# An antibody Fv at the surface of a KfrA domain

The starting design is an antibody Fv that sits across a helix and nearby loops of its target, a KfrA N-terminal DNA-binding domain-containing protein from Burkholderiales. All structures and effects here are computed predictions, and real binding may differ.

Target sequence: MTNQYPEVLARLRTDISLTVERLHAGTSPSEIANGLLAQGLTTMEIVIVFREATGASIRDLKGFGQWWSERGVTDRDAFDSWAAKAFLQ

Starting design: VH: QVQLVQSGAEVKKPGASVKVSCKASGYSISTGILNWVRQAPGQGLEWMGLISPKWGKINYAQKLQGRVTMTTDTSTSTAYMELRSLRSDDTAVYYCARPSEKTSYEYWGQGTLVTVSS VL: DIQMTQSPSSLSASVGDRVTITCKASQNIVSYIGWYQQKPGKAPKRLIYSFDILDSGVPSRFSGSGSGTEFTLTISNLQPEDFATYYCQQSNIKRSTFGQGTKLEIK

Predicted structure:
């Protein structure tokens, strides 16, 4: 972890809060993650967004990268099932 | 067109239970997160908890843990909040609320007055 | 749990005034702040979500600001219909907390 984490959170605040709103409204984690990628966020930034929006631990997020390619999440059903267990329960 | 319609007012004695319903019309209750909020007469808003059938998620306010149960019936698009072991300070208007899936808007039920009198 | 403390508890103002309502959190809020209006006998209405974004149909005289532990609702050009009680809210996917409310009386 870098000692620049507070600056990262400040930069990501809008993405974090919109993710809270979107999850409340029922948007799937895969749709949110792929949308953030399309906005130019890195994989690590997307993980941070989900961590802060959901309160998940770093342990719960360790599996995030196994679903991820340069095009984002392609097996959306499997990712969403994993995400529901990892950080939405 | 989209509405959350709650059950009618109730009068209960201390020690009883109440179950308030919240029926969604114009969209599905099975998606998203539904919140329950109450407001005692002349007081502020108090968050009670949330439920999401889609995510398998239920969280209750710490002060209500053990006395409250939130459920959904997706076939009727209805959510329920049951509060047990009622006390006079449970007298309040009870609301259900959730964000819209499509627009930047938040829907609230009309409120259900529950009066607990000895 | 995160506590949200509003100030002032009440205020009086005239039509056309600019008023501010402040909400202080017991810890840094990076997840979500909302603002609500409630008129007597009615359900609350969300005005602002995600710190500073106006909800659909909310007039632009309402605005949200702040970061860290201190957040502010500003109402410019106060109108008679703005007489209400106002609440801040923090939330995430797990929990939510409201401030105790600020009653705005218009004279």
């Amino acid at each position: 972890m870098t000692n620049q984490y507070p600056e990262v959170l400040a930069r990501l605040r809008t993405d974090i809060s919109l993710t809270v709103e979107r999850l409340h409204a029922g948007t799937s984690p895969s749709e949110i993650a792929n949308g953030l990628l399309a906005q130019g966020l890195t994989t690590m930034e997307i993980v941070i967004v989900f961590r802060e929006a959901t309160g998940a631990s770093i342990r719960d997020l360790k599996g995030f990268g196994q679903w991820w390619s340069e095009r984002g999440v392609t097996d959306r059903d499997a990712f969403d099932s994993w995400a529901a267990k990892a950080f939405l329960q | 067109q989209v509405q959350l319609v709650q059950s009618g007012a109730e009068v209960k004695k201390p020690g009883a239970s109440v179950k308030v319903s919240c029926k969604a019309s114009g969209y599905s209750i099975s998606t998203g997160i539904l919140n329950w909020v109450r407001q005692a007469p002349g007081q502020g808003l108090e968050w009670m908890g949330l439920i999401s059938p889609k995510w398998g998620k239920i969280n209750y306010a710490q002060k209500l843990q053990g006395r409250v149960t939130m459920t959904t019936d997706t076939s009727t698009s209805t959510a329920y909040m049951e509060l047990r072991s009622l006390r006079s300070d449970d007298t309040a208007v009870y609301y259900c609320a959730r964000p819209s899936e499509k627009t930047s808007y938040e829907y609230w039920g009309q409120g259900t007055l529950v009066t607990v009198s000895s | 749990d995160i506590q949200m403390t509003q100030s002032p508890s009440s205020l009086s103002a005239s039509v056309g005034d600019r008023v501010t309502i402040t909400c202080k959190a017991s810890q840094n809020i990076v997840s979500y702040i909302g603002w609500y209006q409630q008129k007597p006998g009615k359900a609350p209405k969300r005005l602002i979500y995600s710190f500073d974004i106006l909800d659909s149909g909310v007039p632009s005289r309402f605005s949200g600001s702040g970061s860290g532990t201190e957040f502010t609702l500003t109402i410019s050009n106060l109108q008679p219909e703005d007489f209400a009680t106002y609440y801040c809210q923090q939330s995430n996917i797990k929990r939510s907390t409201f401030g105790q409310g600020t009653k705005l009386e218009i004279k």

Numbering runs sequentially along each chain. Antibody residues are marked heavy or light; all others belong to the target.

The light chain lies along the helix from Arg13 to His24 and reaches Glu52 to Thr54. The heavy chain covers the helix's end at His24 and Ala25, along with loop residues Gly26 and Leu88. Each step modifies the incumbent, the best design so far, and is judged against it.

## Along the helix and beside Thr54

Light Tyr32, in CDR-L1, rests against Val20. What does light Tyr32→Arg do? It is expected to reduce affinity sharply. The arginine keeps Val20, reaches Ile16 and forms a salt bridge with Glu52, but hydrogen bonds to the backbones of Ser17 and Ala25 disappear elsewhere. The new charge pair probably comes at the cost of a poorer overall fit.

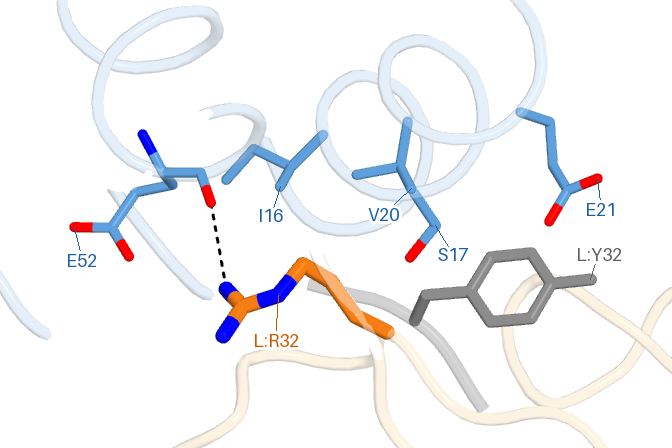
Light Tyr32→Arg near Ile16, Val20 and Glu52, with the old side chain gray, the new one orange and target residues blue. Throughout, dashed lines are the polar contacts of just the one model drawn; the text goes by what most predictions agree on, which may be fewer bonds.

Heavy Ile33 touches His24 and bonds to it backbone to backbone, while light Ser31 only grazes Ile16, Ser17, Val20 and Glu52. How does heavy Ile33→Gln/light Ser31→Ile fare? Affinity is expected to stay about the same. The glutamine preserves the His24 contacts, and the isoleucine settles against Ile16, Val20 and Ala53. Losses elsewhere, including the bond from light Ile93 to Ala53, may cancel that gain.

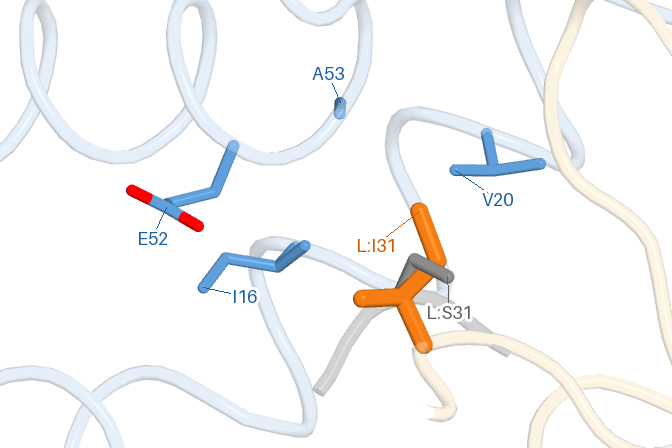
Light Ser31→Ile beside Ile16, Val20, Glu52 and Ala53.

Light Ile93, in CDR-L3, nestles among Leu23, His24, Thr54 and Leu88, with a backbone bond to Ala53. What follows from light Ile93→Thr? A large reduction in affinity is expected, and the variant cannot be placed reliably on the target. Threonine is probably too small and polar for this largely hydrophobic patch.

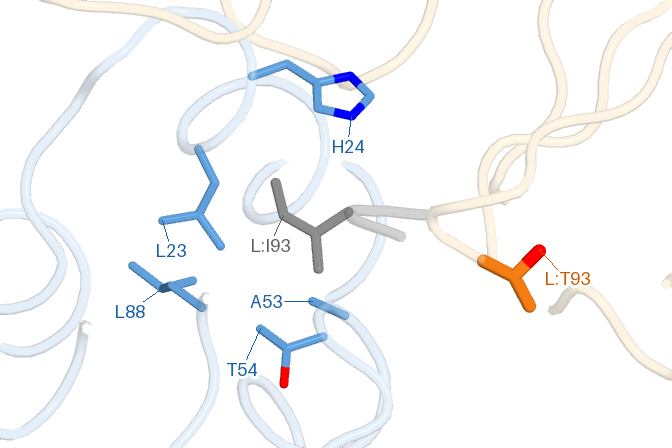
Light Ile93→Thr, overlaid on the incumbent's pose, among Leu23, His24, Thr54 and Leu88.

## The end of the helix and its neighboring loops

Heavy Trp55 lies against Gly26 and Leu88, and heavy Ser100 brushes Ala25. What comes of heavy Trp55→Phe/heavy Ser100→Ile? The pair is expected to enhance affinity, and this design becomes the incumbent. The phenylalanine meets Pro29, Ala84 and Leu88, a nonpolar surface that may suit the smaller ring, while the isoleucine still only skims Ala25. Heavy Asn35 also gains a hydrogen bond to His24. Neither substitution can be credited alone.

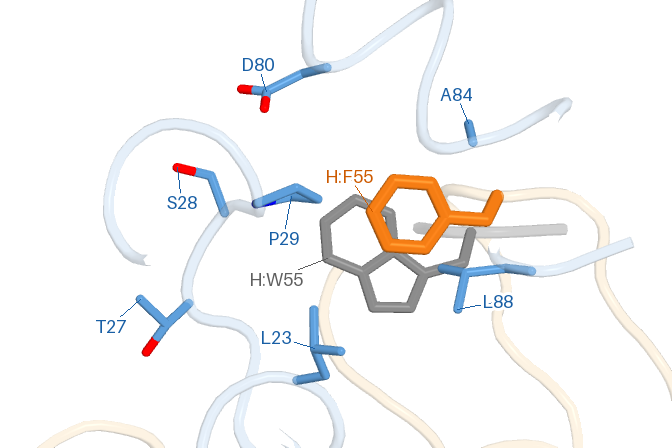
Heavy Trp55→Phe near Pro29, Ala84 and Leu88.

Light Ser91 grazes Val20, and light Ile93 now contacts Val20, Leu23, His24 and Thr54. Does light Ser91→Ile/light Ile93→Leu change the picture? Little change in affinity is expected, so the incumbent stays. Light Ile91 reaches His24, while light Leu93 touches Leu23, Thr54 and Leu88 and keeps the Ala53 bond. Similar hydrophobic coverage seems merely to be redistributed.

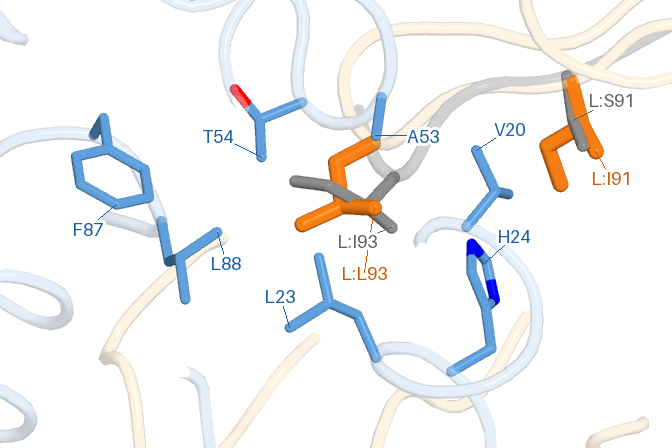
Light Ser91→Ile/light Ile93→Leu near Val20, Leu23, His24, Thr54 and Leu88.

Heavy Arg98 donates a hydrogen bond to the Ala25 backbone, and light Phe51 leans on Arg13 and Ser17. What about heavy Arg98→Leu/light Phe51→Tyr? Together they are expected to reduce affinity greatly. The tyrosine keeps the same neighbors, but the leucine finds no lasting contact, and heavy Asn35 releases His24. Losing a donor at the helix's end, where backbone carbonyls are typically exposed, is a plausible cause, though the pairing leaves that unproven.

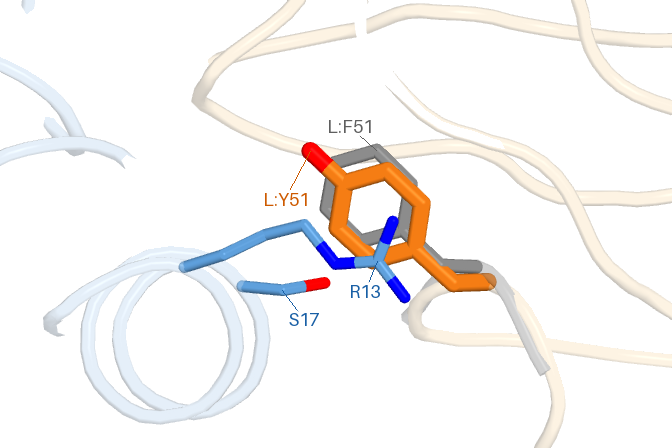
Light Phe51→Tyr beside Arg13 and Ser17.

Heavy Ile100, in CDR-H3, makes only glancing contact with Ala25. Where does heavy Ile100→Gly lead? The expected result is a steep reduction in affinity. Glycine grazes Ala25 too, so direct contact does not explain it. Its flexibility may unsettle the loop: neighboring heavy Pro99 loses Glu21, and the bond from heavy Asn35 to His24 also goes.

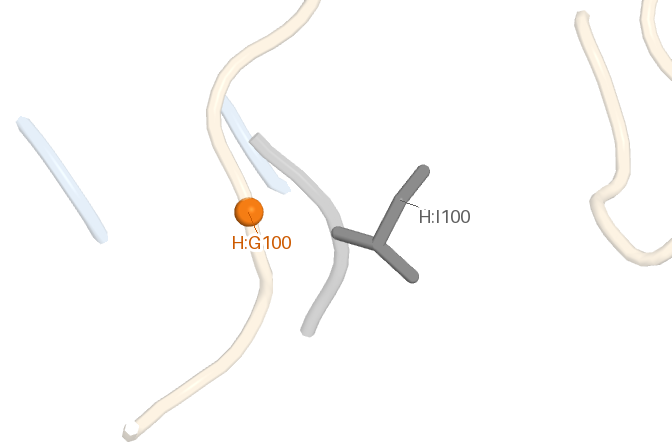
Heavy Ile100→Gly, with the incumbent overlaid on the variant's pose and no target residue near enough to draw.

## Around Glu21, Glu52 and Gly55

Light Val30 touches Leu9 and Glu52, while framework residue light Tyr49 lies against Glu21. What is the effect of light Val30→Glu/light Tyr49→Leu? Affinity is expected to fall substantially, and no dependable binding arrangement emerges. A carboxylate beside Glu52 could be repelled, and removing the ring could weaken contact with Glu21; either or both may be responsible.

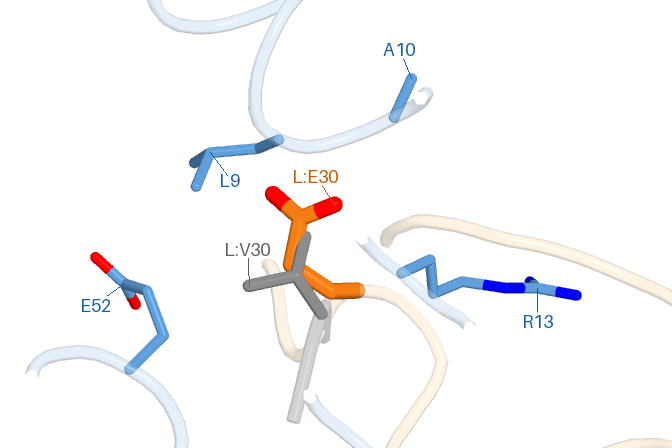
Light Val30→Glu, overlaid on the incumbent's pose, near Leu9, Arg13 and Glu52.

Light Lys94 contacts Thr54 and Gly55 and hydrogen-bonds to the Gly55 backbone. How does the interface respond to light Lys94→Leu? This is expected to reduce affinity severely, leaving the Fv's placement uncertain. The loop edge may prefer a polar side chain, though there are no reliable new contacts to confirm it.

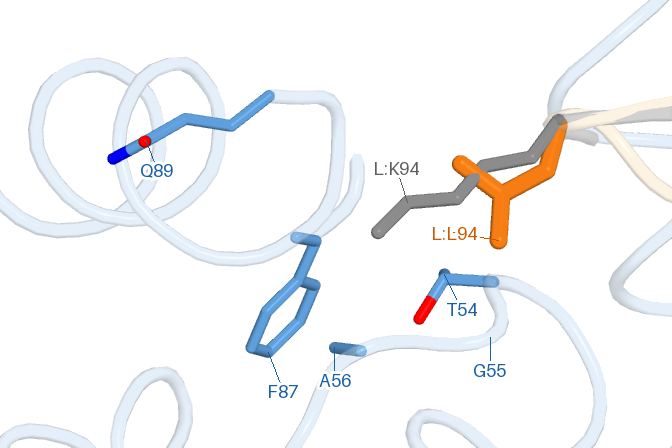
Light Lys94→Leu, overlaid on the incumbent's pose, near Thr54, Gly55 and Gln89.

Heavy Pro99 sits against Glu21, His24 and Ala25, and light Ser91 is just within reach of Val20. What happens with heavy Pro99→Arg/light Ser91→Leu? Enhanced affinity is expected, and both substitutions enter the incumbent. The arginine keeps proline's neighbors and adds a salt bridge to Glu21, while the leucine covers Val20 and His24. Light Tyr32 also gains a bond to Glu21, and light Asp52 pairs with Arg13. Better charge matching and fuller packing may both contribute.

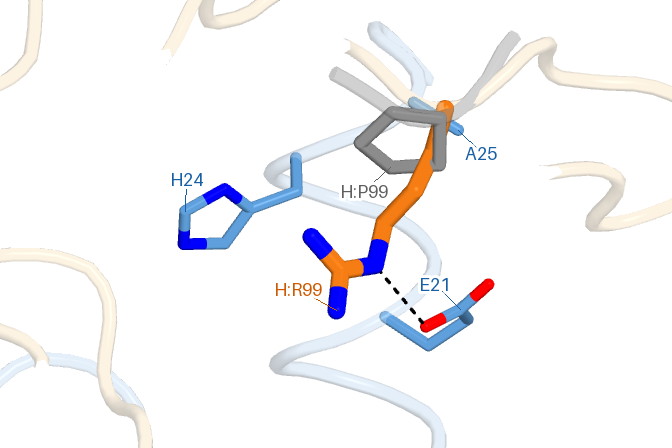
Heavy Pro99→Arg beside Glu21, His24 and Ala25.

In this incumbent, light Lys94 only skims Thr54, Gly55 and Gln89. What does the charge reversal light Lys94→Glu bring? Affinity is expected to remain roughly unchanged, and lysine is retained. Glutamate is similarly peripheral, brushing Thr54, Leu88 and Gln89. Polarity may matter here more than the sign of the charge, although leucine was tried in an earlier background.

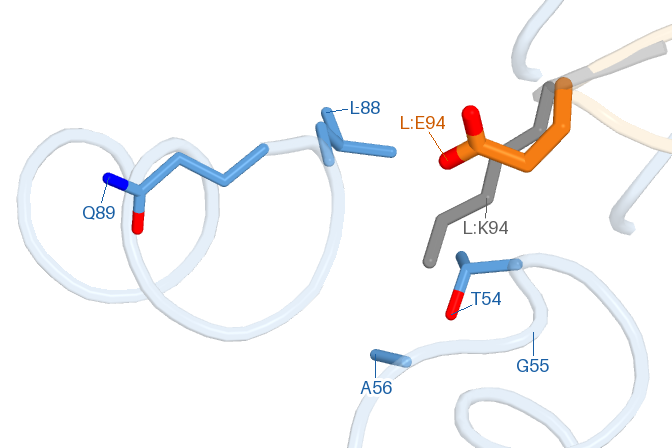
Light Lys94→Glu near Thr54, Gly55, Leu88 and Gln89.

## The CDR1 loops over the helix

Heavy Ile33 still holds His24, while light Tyr32 covers Ser17 and Val20 and bonds to Glu21. What results from heavy Ile33→Leu/light Tyr32→Val? The combination is expected to reduce affinity. Leucine preserves the His24 contacts, and valine touches all of tyrosine's partners but cannot hydrogen-bond to Glu21. That loss may contribute, as may the broken bond between heavy Asn35 and His24.

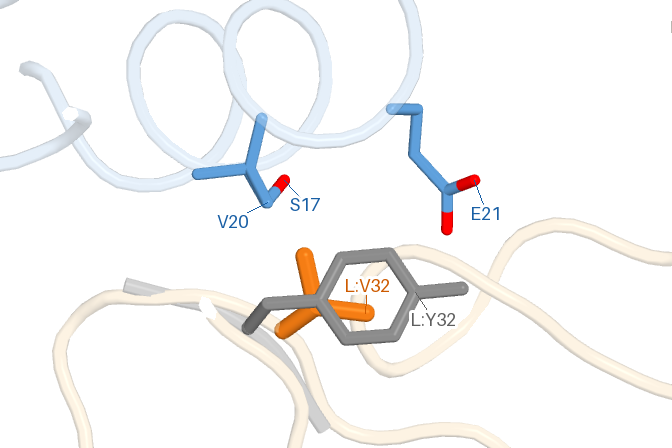
Light Tyr32→Val beside Ser17, Val20 and Glu21.

Heavy Thr31 lies at the fringe of Ala25 and Gly26. Does heavy Thr31→Ile make a difference? No appreciable shift in affinity is expected, and threonine stays. Isoleucine makes the same faint contacts, probably burying too little surface to matter.

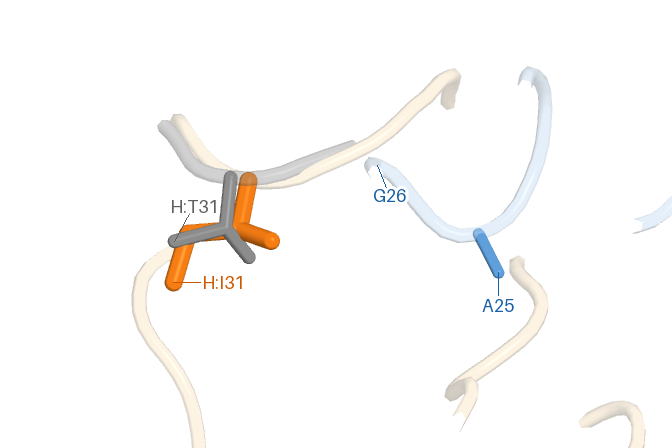
Heavy Thr31→Ile near Ala25 and Gly26.

Consider again heavy Ile33 at His24 and light Tyr32 over Ser17, Val20 and Glu21. How does heavy Ile33→Ala/light Tyr32→Trp compare? Reduced affinity is expected. Alanine keeps the His24 contacts, and tryptophan keeps Val20 and the Glu21 bond but leaves Ser17. Heavy Asn35 again loses His24. A bond to Glu21 is apparently not sufficient, and the fit of either side chain could be at fault.

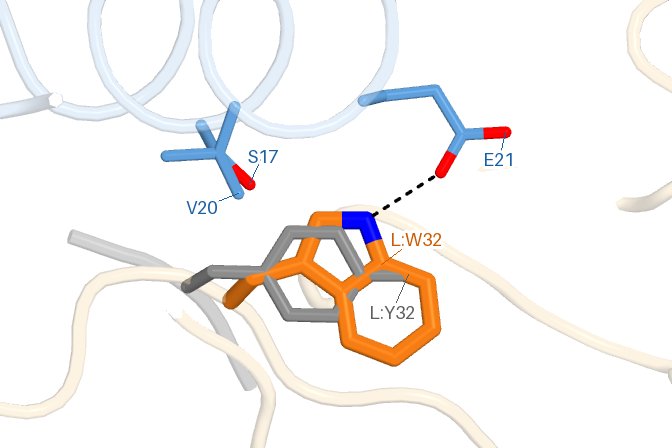
Light Tyr32→Trp beside Ser17, Val20 and Glu21.

## The CDR3 loops on either side of His24

Light Ile93 currently touches Leu23, Thr54 and Leu88 and keeps its backbone bond to Ala53. What does light Ile93→Tyr produce? It is expected to enhance affinity, giving a new incumbent. Tyrosine retains those contacts, bonds to the Leu88 backbone through its hydroxyl, and engages His24 through its own backbone. The ring probably supplies the bulk that threonine lacked, plus a polar tip that leucine and isoleucine cannot offer.

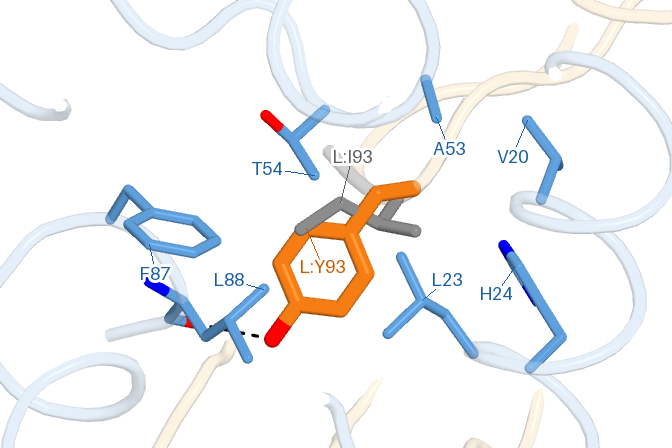
Light Ile93→Tyr among Leu23, His24, Ala53, Thr54 and Leu88.

Heavy Arg99 spans Glu21, His24 and Ala25, forming a salt bridge with Glu21. What is the consequence of heavy Arg99→Tyr? The substitution is expected to reduce affinity, so arginine stays. Tyrosine still touches Ala25 and hydrogen-bonds to Glu21, but gives up His24 and the charge pairing. This suggests that arginine's reach and positive charge are useful here.

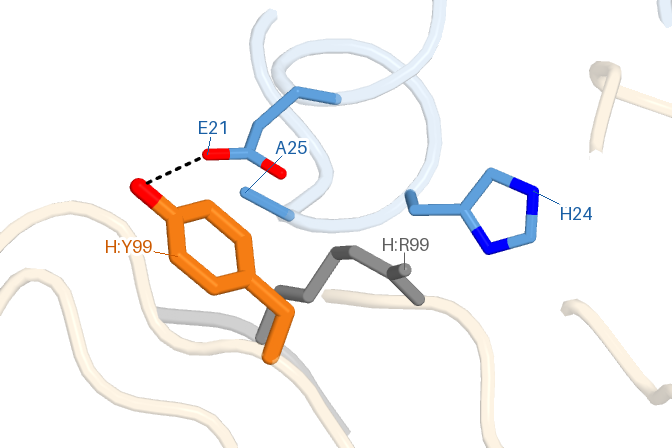
Heavy Arg99→Tyr beside Glu21, His24 and Ala25.

## The whole interface

The best design overall carries heavy Trp55→Phe/heavy Pro99→Arg/heavy Ser100→Ile and light Ser91→Leu/light Ile93→Tyr. It is expected to have much higher affinity than the start, and its interface is predicted with confidence.

Final design: VH: QVQLVQSGAEVKKPGASVKVSCKASGYSISTGILNWVRQAPGQGLEWMGLISPKFGKINYAQKLQGRVTMTTDTSTSTAYMELRSLRSDDTAVYYCARRIEKTSYEYWGQGTLVTVSS VL: DIQMTQSPSSLSASVGDRVTITCKASQNIVSYIGWYQQKPGKAPKRLIYSFDILDSGVPSRFSGSGSGTEFTLTISNLQPEDFATYYCQQLNYKRSTFGQGTKLEIK

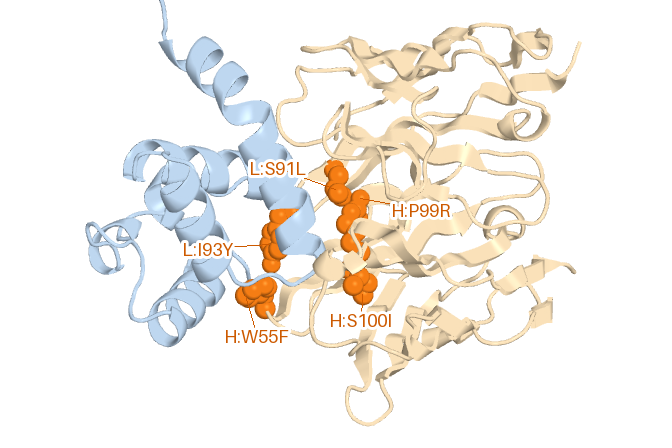
The final complex, with the target pale blue, the Fv pale orange and side chains that differ from the start shown as orange spheres.

The predictions favor a binder centered on Val20, Glu21, His24 and Ala25. Acidic Glu21 suits positive partners at heavy Arg99 and light Arg46, with light Tyr32 bonding to it while covering Val20. His24 is held by light Leu91 and by hydrogen bonds from heavy Asn35 and the heavy Ile33 backbone, and heavy Arg98 supplies a donor for the Ala25 backbone.

Alongside this center, they favor a large hydrophobic side chain at light 93, best of all tyrosine, against Leu23, Thr54 and Leu88. The preferred designs also place heavy Phe55 against Pro29, Ala84 and Leu88, although that substitution was never tried alone.

The predictions argue against threonine at light 93, leucine at light 94, glycine at heavy 100, tyrosine at heavy 99 and arginine at light 32. With less certainty, because the evidence comes from paired substitutions, they also discourage other replacements of light Tyr32, removing heavy Arg98 and placing an acid at light 30 beside Glu52.